A tryptophan in one of the target's loops offers a broad, nonpolar face beside a cluster of acidic residues. The target is a carboxypeptidase regulatory-like domain-containing protein from Rhodococcus, possibly a single domain of it, and the binder is a nanobody. All structures here are computed, so every effect on binding is a prediction and not a measurement.

Target sequence: MTQLRIVVPEDFIMDGMASIPEVGDRVGYLLQFQEGRPQANPEMSNRVLARVEVLNEGRLSAGRIDPSGTSHPGTYSMQLHGDGWRAYFRSSRLYQDTATLTGTFGAGWPGVIPIDTETTGVVTRCQLITRVSYPDSAGRHTQPSTDTLGPVPEGQKGFRLGLVPVGPAPQGASGWVAMSPPQDGPWTREAGILVELETSAPQPH

Starting nanobody: QVQLVESGGGLVQAEGSLRLSCLVSGDVSGILSMGWYRQAPGKQREFVARIFDNDTTYYADSVRGRFTISKDNSKKTLYLQMGSLQPEDTAVYYCRLTGSFRYWGQGTQVTVSS

A model of the two together, with the target as the first chain:
Amino acid sequence: MTQLRIVVPEDFIMDGMASIPEVGDRVGYLLQFQEGRPQANPEMSNRVLARVEVLNEGRLSAGRIDPSGTSHPGTYSMQLHGDGWRAYFRSSRLYQDTATLTGTFGAGWPGVIPIDTETTGVVTRCQLITRVSYPDSAGRHTQPSTDTLGPVPEGQKGFRLGLVPVGPAPQGASGWVAMSPPQDGPWTREAGILVELETSAPQPH
Amino acid sequence: QVQLVESGGGLVQAEGSLRLSCLVSGDVSGILSMGWYRQAPGKQREFVARIFDNDTTYYADSVRGRFTISKDNSKKTLYLQMGSLQPEDTAVYYCRLTGSFRYWGQGTQVTVSS
Repeated sequence: MTQLRIVVPEDFIMDGMASIPEVGDRVGYLLQFQEGRPQANPEMSNRVLARVEVLNEGRLSAGRIDPSGTSHPGTYSMQLHGDGWRAYFRSSRLYQDTATLTGTFGAGWPGVIPIDTETTGVVTRCQLITRVSYPDSAGRHTQPSTDTLGPVPEGQKGFRLGLVPVGPAPQGASGWVAMSPPQDGPWTREAGILVELETSAPQPH
Repeated sequence: QVQLVESGGGLVQAEGSLRLSCLVSGDVSGILSMGWYRQAPGKQREFVARIFDNDTTYYADSVRGRFTISKDNSKKTLYLQMGSLQPEDTAVYYCRLTGSFRYWGQGTQVTVSS
């Protein structure tokens, strides 16, 4: 059995693709894997050994230019196969055979993840991911901060994404109002759930 | 700084149609998807529709088949075509961007009379 740390983004949950799980729940996610970044929170990272299945005959995808005019080079597409898990993986480096990789698993949408990488397991821990950013001299929040982890508050169903309740909540209701980032102080927002998942081979049928 | 401006809301009779627009301005690098949410009085904000950069779409069950999300990246505009509107669709509709940063619009009111 393998323990995975999986980022379940807040919008994945708020869109109804998943709920915030509880310890002991059996869940399944389509997984993607992204190699670690130098400032990544190590508690959100996984070090894995995987067999690499090269996709698209090892062709580099076409590059693209995003709406801001920034050029993004193409990537290699691969499927990672681990003990009880699979993940979609894109990288500027073509891995083959077996690789030891460090990075982040994320839950993703069918169609955005182009292959079936569903991984199932039992939830062993849930942590709330909180992101804090600071404004630059012009009041803009363009520099990401390190994510922090904490307990999931009891009964939480949604996320504070710069949203706040609209006034005093009516009995039995909750309201959220979008907020702009503050121009002169930190902006704290909830980014999702870090799920620790104990994977096991599916029962043979 | 990213700004989102919704428009196209209003009063419409049941079975009518509306088209909402969301104009995005500012630096949008790092945006992975765009979507619509709505909030009726006394209720939680709920998901309506989402479109990803690769044009994959998702809809809430309550609007599937009646609403269509689309985007025009050259105009930095997100659309929601709403058809077969019912009084239960009455809400403030919010545009949202998701990616490295998450942004919300101020909302546009849609009111469906019977």

Numbering runs sequentially along each chain, with no antibody scheme applied. The tryptophan is target W109, and the acidic residues are E10, D11 and D15. Each trial mutates the nanobody and is compared with the reference, the best design up to that point.

## Trial 1: positions 100 and 102

Should S to D at position 100 and R to K at position 102 be made, recognition of the target is predicted to improve. Both sit in CDR3. Neither serine nor aspartate at 100 makes a steady contact. Lysine, like arginine, forms a salt bridge with target E10 while lying close to the like charge of target R131. Binder I31 gains a contact with target P67, but the contacts do little to explain the gain. Both mutations enter the reference.

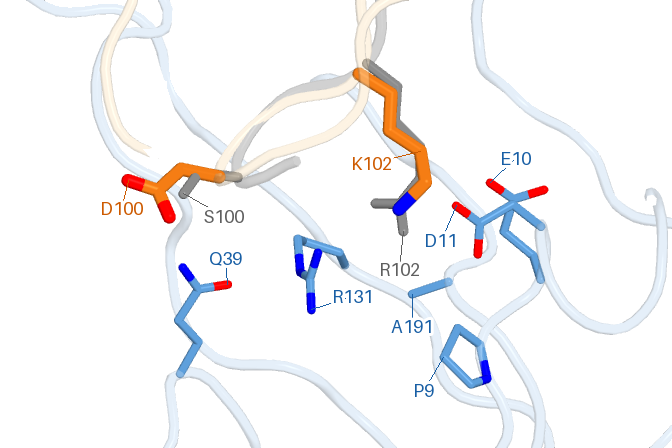
S to D at 100 and R to K at 102 near target E10, D11 and R131, with old side chains gray, new ones orange and target residues blue. Here and below, any dashes link polar atoms that lie close in one sampled model; the discussion ignores those that don't recur across predictions.

## Trial 2: position 102

The model says K to G at position 102 strengthens the interface. Glycine gives up the salt bridge with target E10 and only grazes W187, but it also removes the positive charge beside R131. Binder R96, already paired with E10, adds a bridge to D11. Relief of repulsion may outweigh the lost pairing, and G102 is kept.

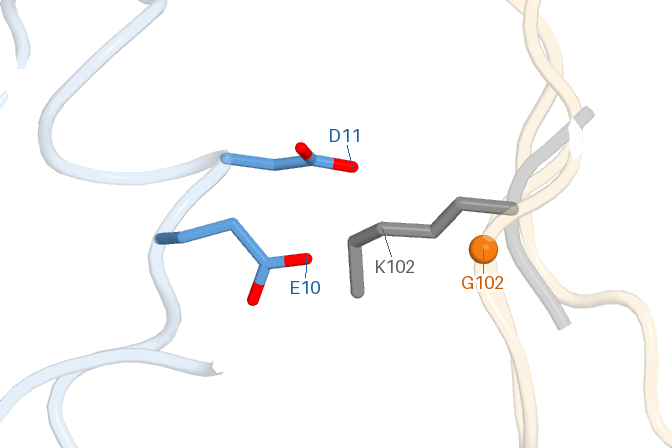
K to G at 102, with target E10 and D11.

## Trial 3: positions 33 and 103

Predicted effect on affinity of S to P at position 33 with Y to H at position 103: detrimental. Position 33, in CDR1, has no steady contact either way, while histidine in CDR3 loses tyrosine's faint touch on target W187. The nanobody shifts. Its D100 gains a salt bridge with target R131, but R96 loses its bridge and T98 its hydrogen bond to target D11. Proline may strain the loop, though neither mutation is isolated. Both are dropped.

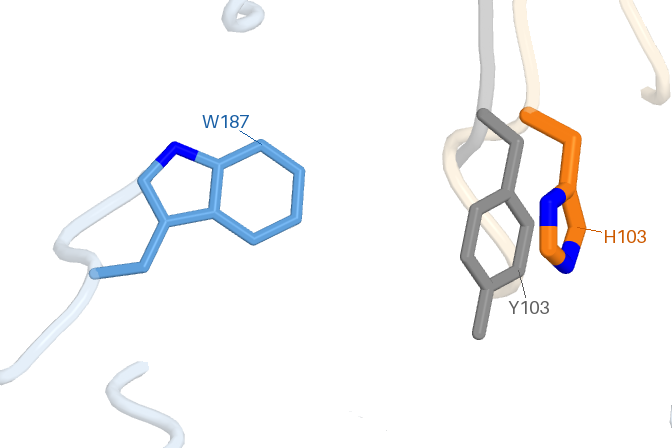
Y to H at 103, with target W187.

## Trial 4: position 50

Should R to W at position 50 be made, predicted recognition deteriorates sharply. This CDR2 arginine bridges both target D11 and D15 and rests against W109. With tryptophan, the model cannot place the nanobody reliably. A bulky, neutral ring presumably cannot replace a charge serving two carboxylates, and R50 stays.

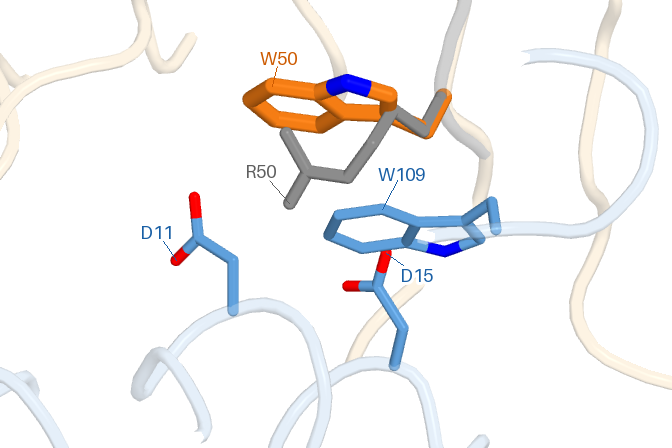
R to W at 50, laid onto the earlier design's pose, with target D11, D15 and W109.

## Trial 5: positions 53 and 96

The model says D to E at position 53 with R to W at position 96 weakens the interface. In CDR2, the longer glutamate barely reaches target R64, with which aspartate forms a salt bridge. In CDR3, tryptophan trades arginine's bridges to target E10 and D11 for contact with L163. The pose moves, and binder T98 loses its hydrogen bond to D11. Lost charge pairing is the likely cost, and the reference stands.

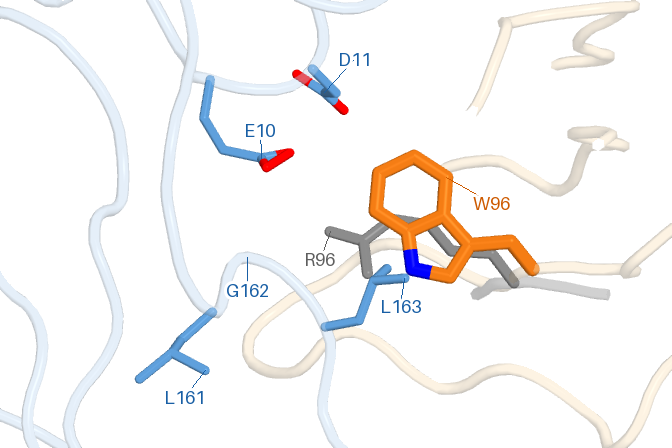
R to W at 96, with target E10, D11 and L163.

## Trial 6: positions 53 and 96

Expected effect on affinity of D to E at position 53 with R to Y at position 96: detrimental. Glutamate again loses the bridge to target R64, and tyrosine finds no steady partner in place of E10 and D11. Binder K76 meets target P67 in the shifted pose. Since both aromatics at 96 come with E53, the loss cannot be assigned to one position. Neither mutation is kept.

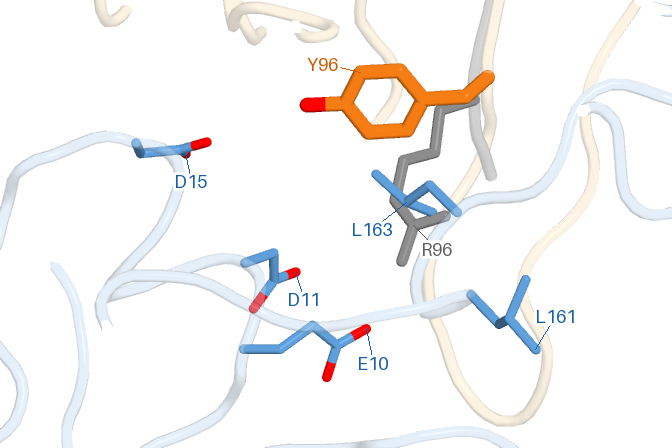
R to Y at 96, with target E10, D11, D15 and L163.

## Trial 7: positions 56 and 98

Should T to W at position 56 and T to Y at position 98 be made, recognition is expected to improve. In CDR2, threonine covers target G111 and V112, whereas tryptophan lies across W109, P110 and G111. In CDR3, threonine hydrogen-bonds to target D11, whereas tyrosine lies against D11 and D15 and hydrogen-bonds to D15.

As the pose adjusts, binder L32 reaches target P67, Y58 loses its hydrogen bond to the P110 backbone, and R50 loses some packing but keeps its salt bridges. The larger rings plausibly fill space that the threonines leave open. Both join the reference.

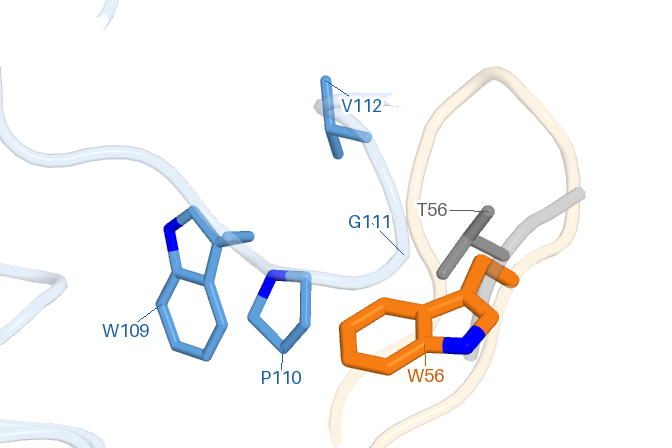
T to W at 56, with target W109, P110, G111 and V112.

## Trial 8: position 98

The model says Y to R at position 98 greatly weakens the interface. Arginine forms a salt bridge with target D11 and touches P9 and W109, but gives up D15. The nanobody moves, separating its L32 from target P67 and its Y58 from W109. With binder R50 and R96 already serving the acidic cluster, another positive charge may crowd it. Y98 stays.

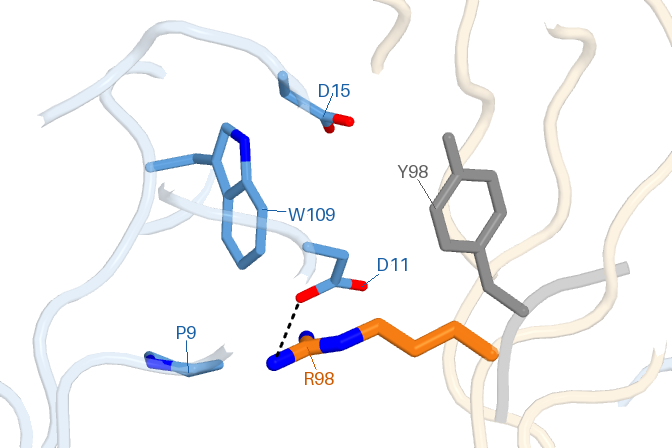
Y to R at 98, with target P9, D11, D15 and W109.

## Trial 9: position 98

Predicted effect on affinity of Y to E at position 98: strongly detrimental. Glutamate loses tyrosine's contacts and puts a negative charge beside target D11, which probably repels it. The shift also costs binder L32, N54 and W56 their contacts with target P67, G111 and W109, respectively. Both charges tried here fare badly, suggesting that a neutral hydrogen-bond donor suits the spot. The reference is unchanged.

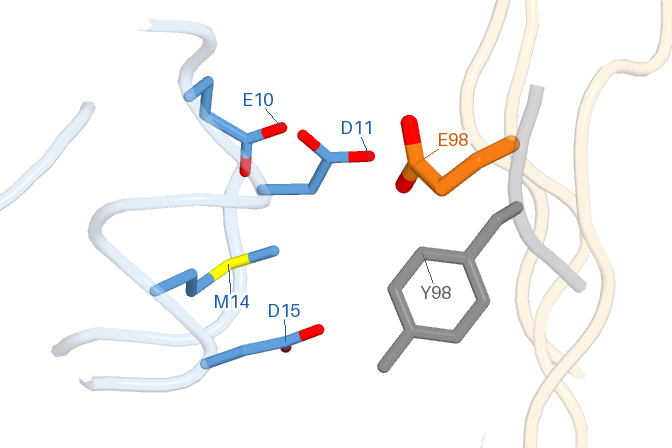
Y to E at 98, with target E10, D11, M14 and D15.

## Trial 10: position 54

Should N to W at position 54 be made, modelled recognition deteriorates. This CDR2 asparagine hydrogen-bonds to the backbone of target G111. Tryptophan instead leans on V112, which binder F52 no longer contacts. The ring seems to compete with its neighbor while sacrificing a polar bond, so N54 is retained.

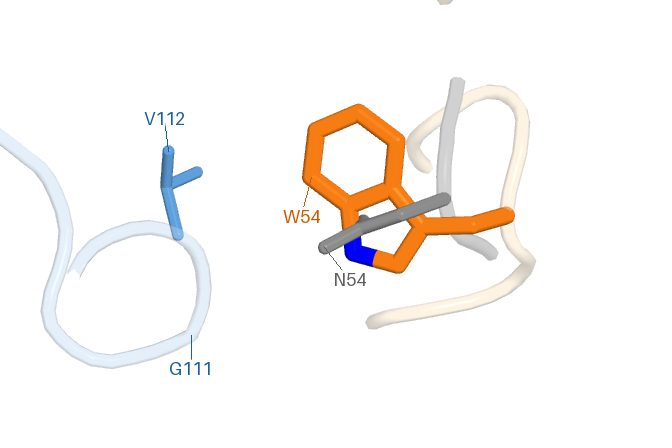
N to W at 54, with target G111 and V112.

## Trial 11: positions 58 and 101

The model says Y to A at position 58 with F to S at position 101 weakens the interface. Alanine loses tyrosine's contacts with target M17 and W109. In CDR3, phenylalanine nestles among target H141, T142, Q143, W187 and R189, whereas serine only brushes part of that surface. The pose shifts. Reduced packing is the probable cause, with each mutation's share unknown, and both are discarded.

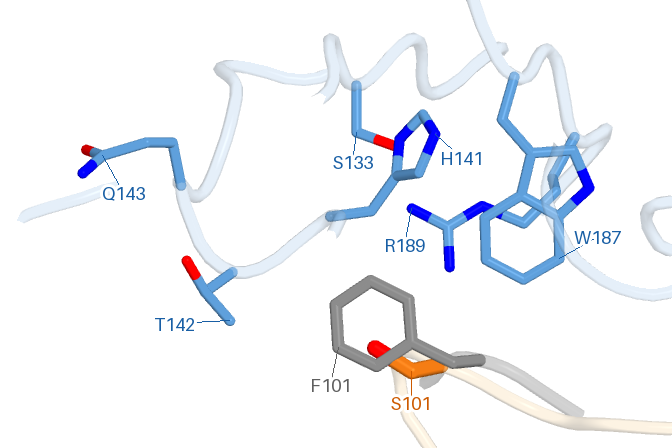
F to S at 101, with target H141, T142, Q143, W187 and R189.

## Trial 12: positions 56 and 101

Computed effect on affinity of W to V at position 56 with F to Y at position 101: strongly detrimental. Valine retreats from target W109 and P110 to G111 and V112. Tyrosine exchanges phenylalanine's broad packing for hydrogen bonds to the T142 and Q143 backbone. In the altered pose, binder R50 meets target W109 and Y58 regains its bond to P110, apparently too little to offset the packing lost at both positions. The reference holds.

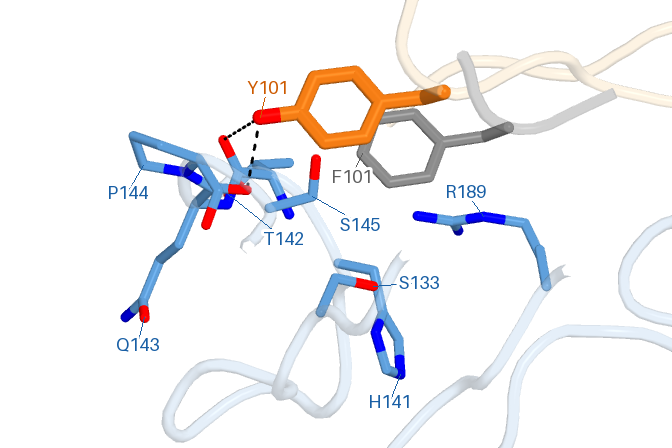
F to Y at 101, with target H141, T142, Q143 and R189.

## Trial 13: positions 32 and 52

Should L to W at position 32 and F to L at position 52 be made, predicted recognition deteriorates greatly. Tryptophan in CDR1 loses leucine's contact with target P67. Leucine in CDR2 scarcely touches target V112, where phenylalanine covers both V112 and W109. The nanobody shifts, and its framework W104 leaves target L163. Uncovering W109 may matter, but the mutations are not separated. Neither is kept.

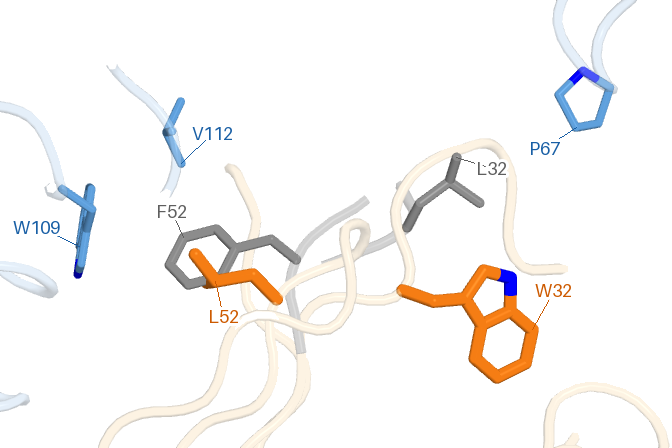
L to W at 32 and F to L at 52, with target P67, W109 and V112.

## Trial 14: positions 56 and 98

The model says W to V at position 56 with Y to T at position 98 weakens the interface. Valine again misses target W109 and P110, and threonine bonds to D11 without reaching D15. The pose moves, binder M34 replaces L32 at target P67, and D53 pairs with target R64. These contacts seem not to make up for the two rings, which remain in the reference.

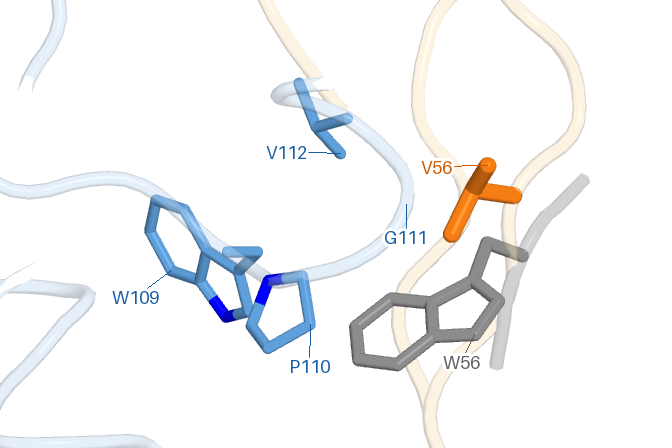
W to V at 56, with target W109, P110, G111 and V112.

## Trial 15: positions 32 and 103

Effect on affinity of L to I at position 32 with Y to R at position 103: little or none expected. Isoleucine loses the contact with target P67, and arginine skims S180 and P181 where tyrosine has no steady partner. In the shifted pose, binder D100 pairs with target R131 while W104 leaves L163. The changes may cancel, or these contacts may count for little. The reference is unchanged.

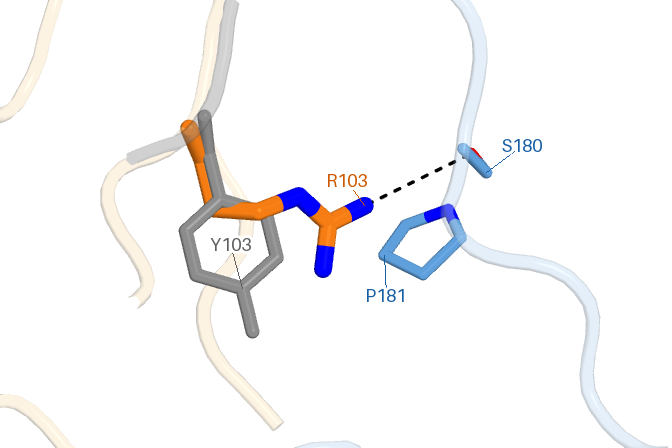
Y to R at 103, with target S180 and P181.

## Trial 16: position 101

Should F to Y at position 101 be made alone, recognition is predicted to continue about as before. Tyrosine still rests against target H141, T142 and W187, and hydrogen-bonds to the backbone of H141, T142 and Q143. Those bonds may just offset reduced packing and the cost of burying a hydroxyl. F101 stays.

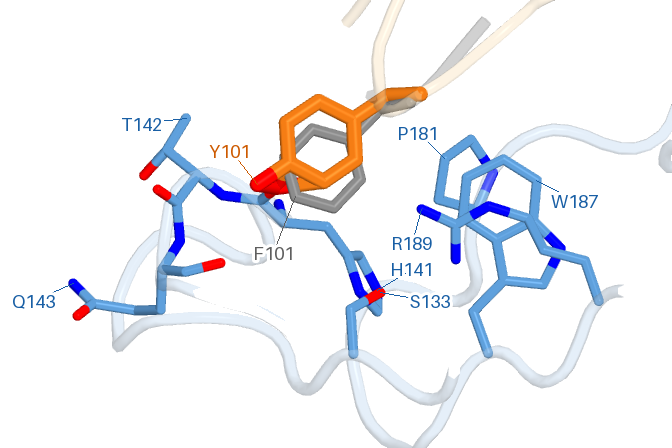
F to Y at 101, with target H141, T142, Q143, W187 and R189.

## Trial 17: position 56

The model says W to V at position 56, alone, weakens the interface. Valine touches only target V112, abandoning W109, P110 and G111. As the pose shifts, binder N54 loses its bond to G111 and L32 leaves P67, despite new contacts from R50, Y58 and F101. This supports a contribution from the large ring itself, and W56 is kept. The predicted loss is smaller than in trial 12, so Y101 seems to be tolerated less well alongside V56.

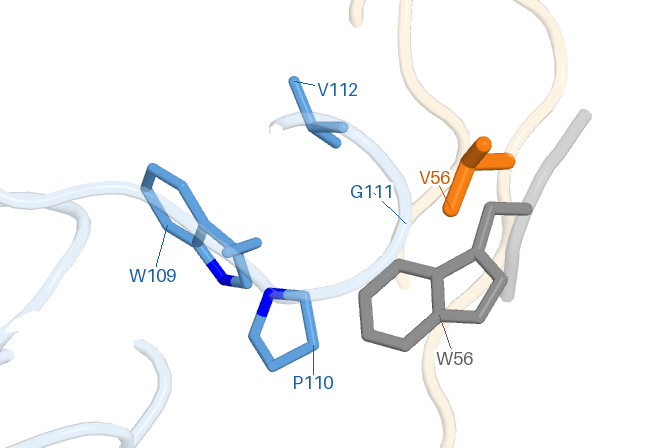
W to V at 56, with target W109, P110, G111 and V112.

## The resulting design

The best design is that of trial 7, which differs from the start by W56, Y98, D100 and G102. Its predicted binding is far better than the starting nanobody's, and its interface is modelled with confidence.

Final sequence: QVQLVESGGGLVQAEGSLRLSCLVSGDVSGILSMGWYRQAPGKQREFVARIFDNDWTYYADSVRGRFTISKDNSKKTLYLQMGSLQPEDTAVYYCRLYGDFGYWGQGTQVTVSS

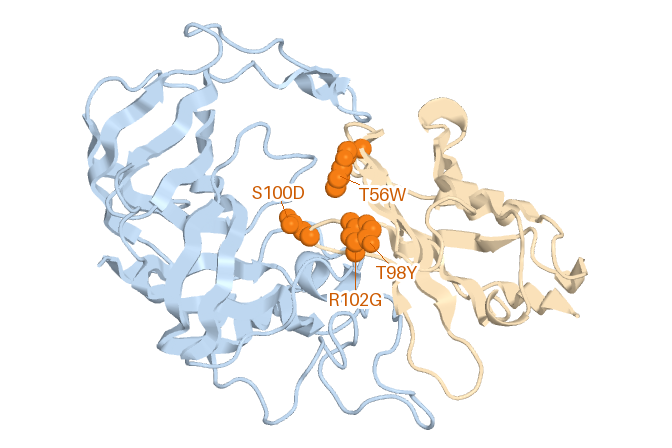
The whole final complex, with the target pale blue, the binder pale orange and side chains that differ from the start as orange spheres.

## What the target wants

At the acidic cluster, the predictions favor arginine at binder position 50, bridging target D11 and D15, and neutral tyrosine at 98, hydrogen-bonding to D15. Framework Y37 and F47 also meet D15. Arginine at 96, paired with E10, looks worth keeping, though it is never varied alone.

Around target W109, the predictions favor aromatics, most clearly tryptophan at binder position 56, supported by F52 and Y58. Asparagine at 54 supplies a hydrogen bond to the G111 backbone. The patch from target H141 to Q143, with W187 and R189, accepts phenylalanine at 101, or tyrosine when W56 is present. Glycine is preferred to lysine at 102, near target R131, and D100 is carried along with a backbone hydrogen bond to R189.

The predictions disfavor tryptophan at 50 or 54, a charge of either sign at 98, and smaller side chains in place of the rings around W109. A new salt bridge is not enough reason to keep a mutation if the surrounding contacts are lost.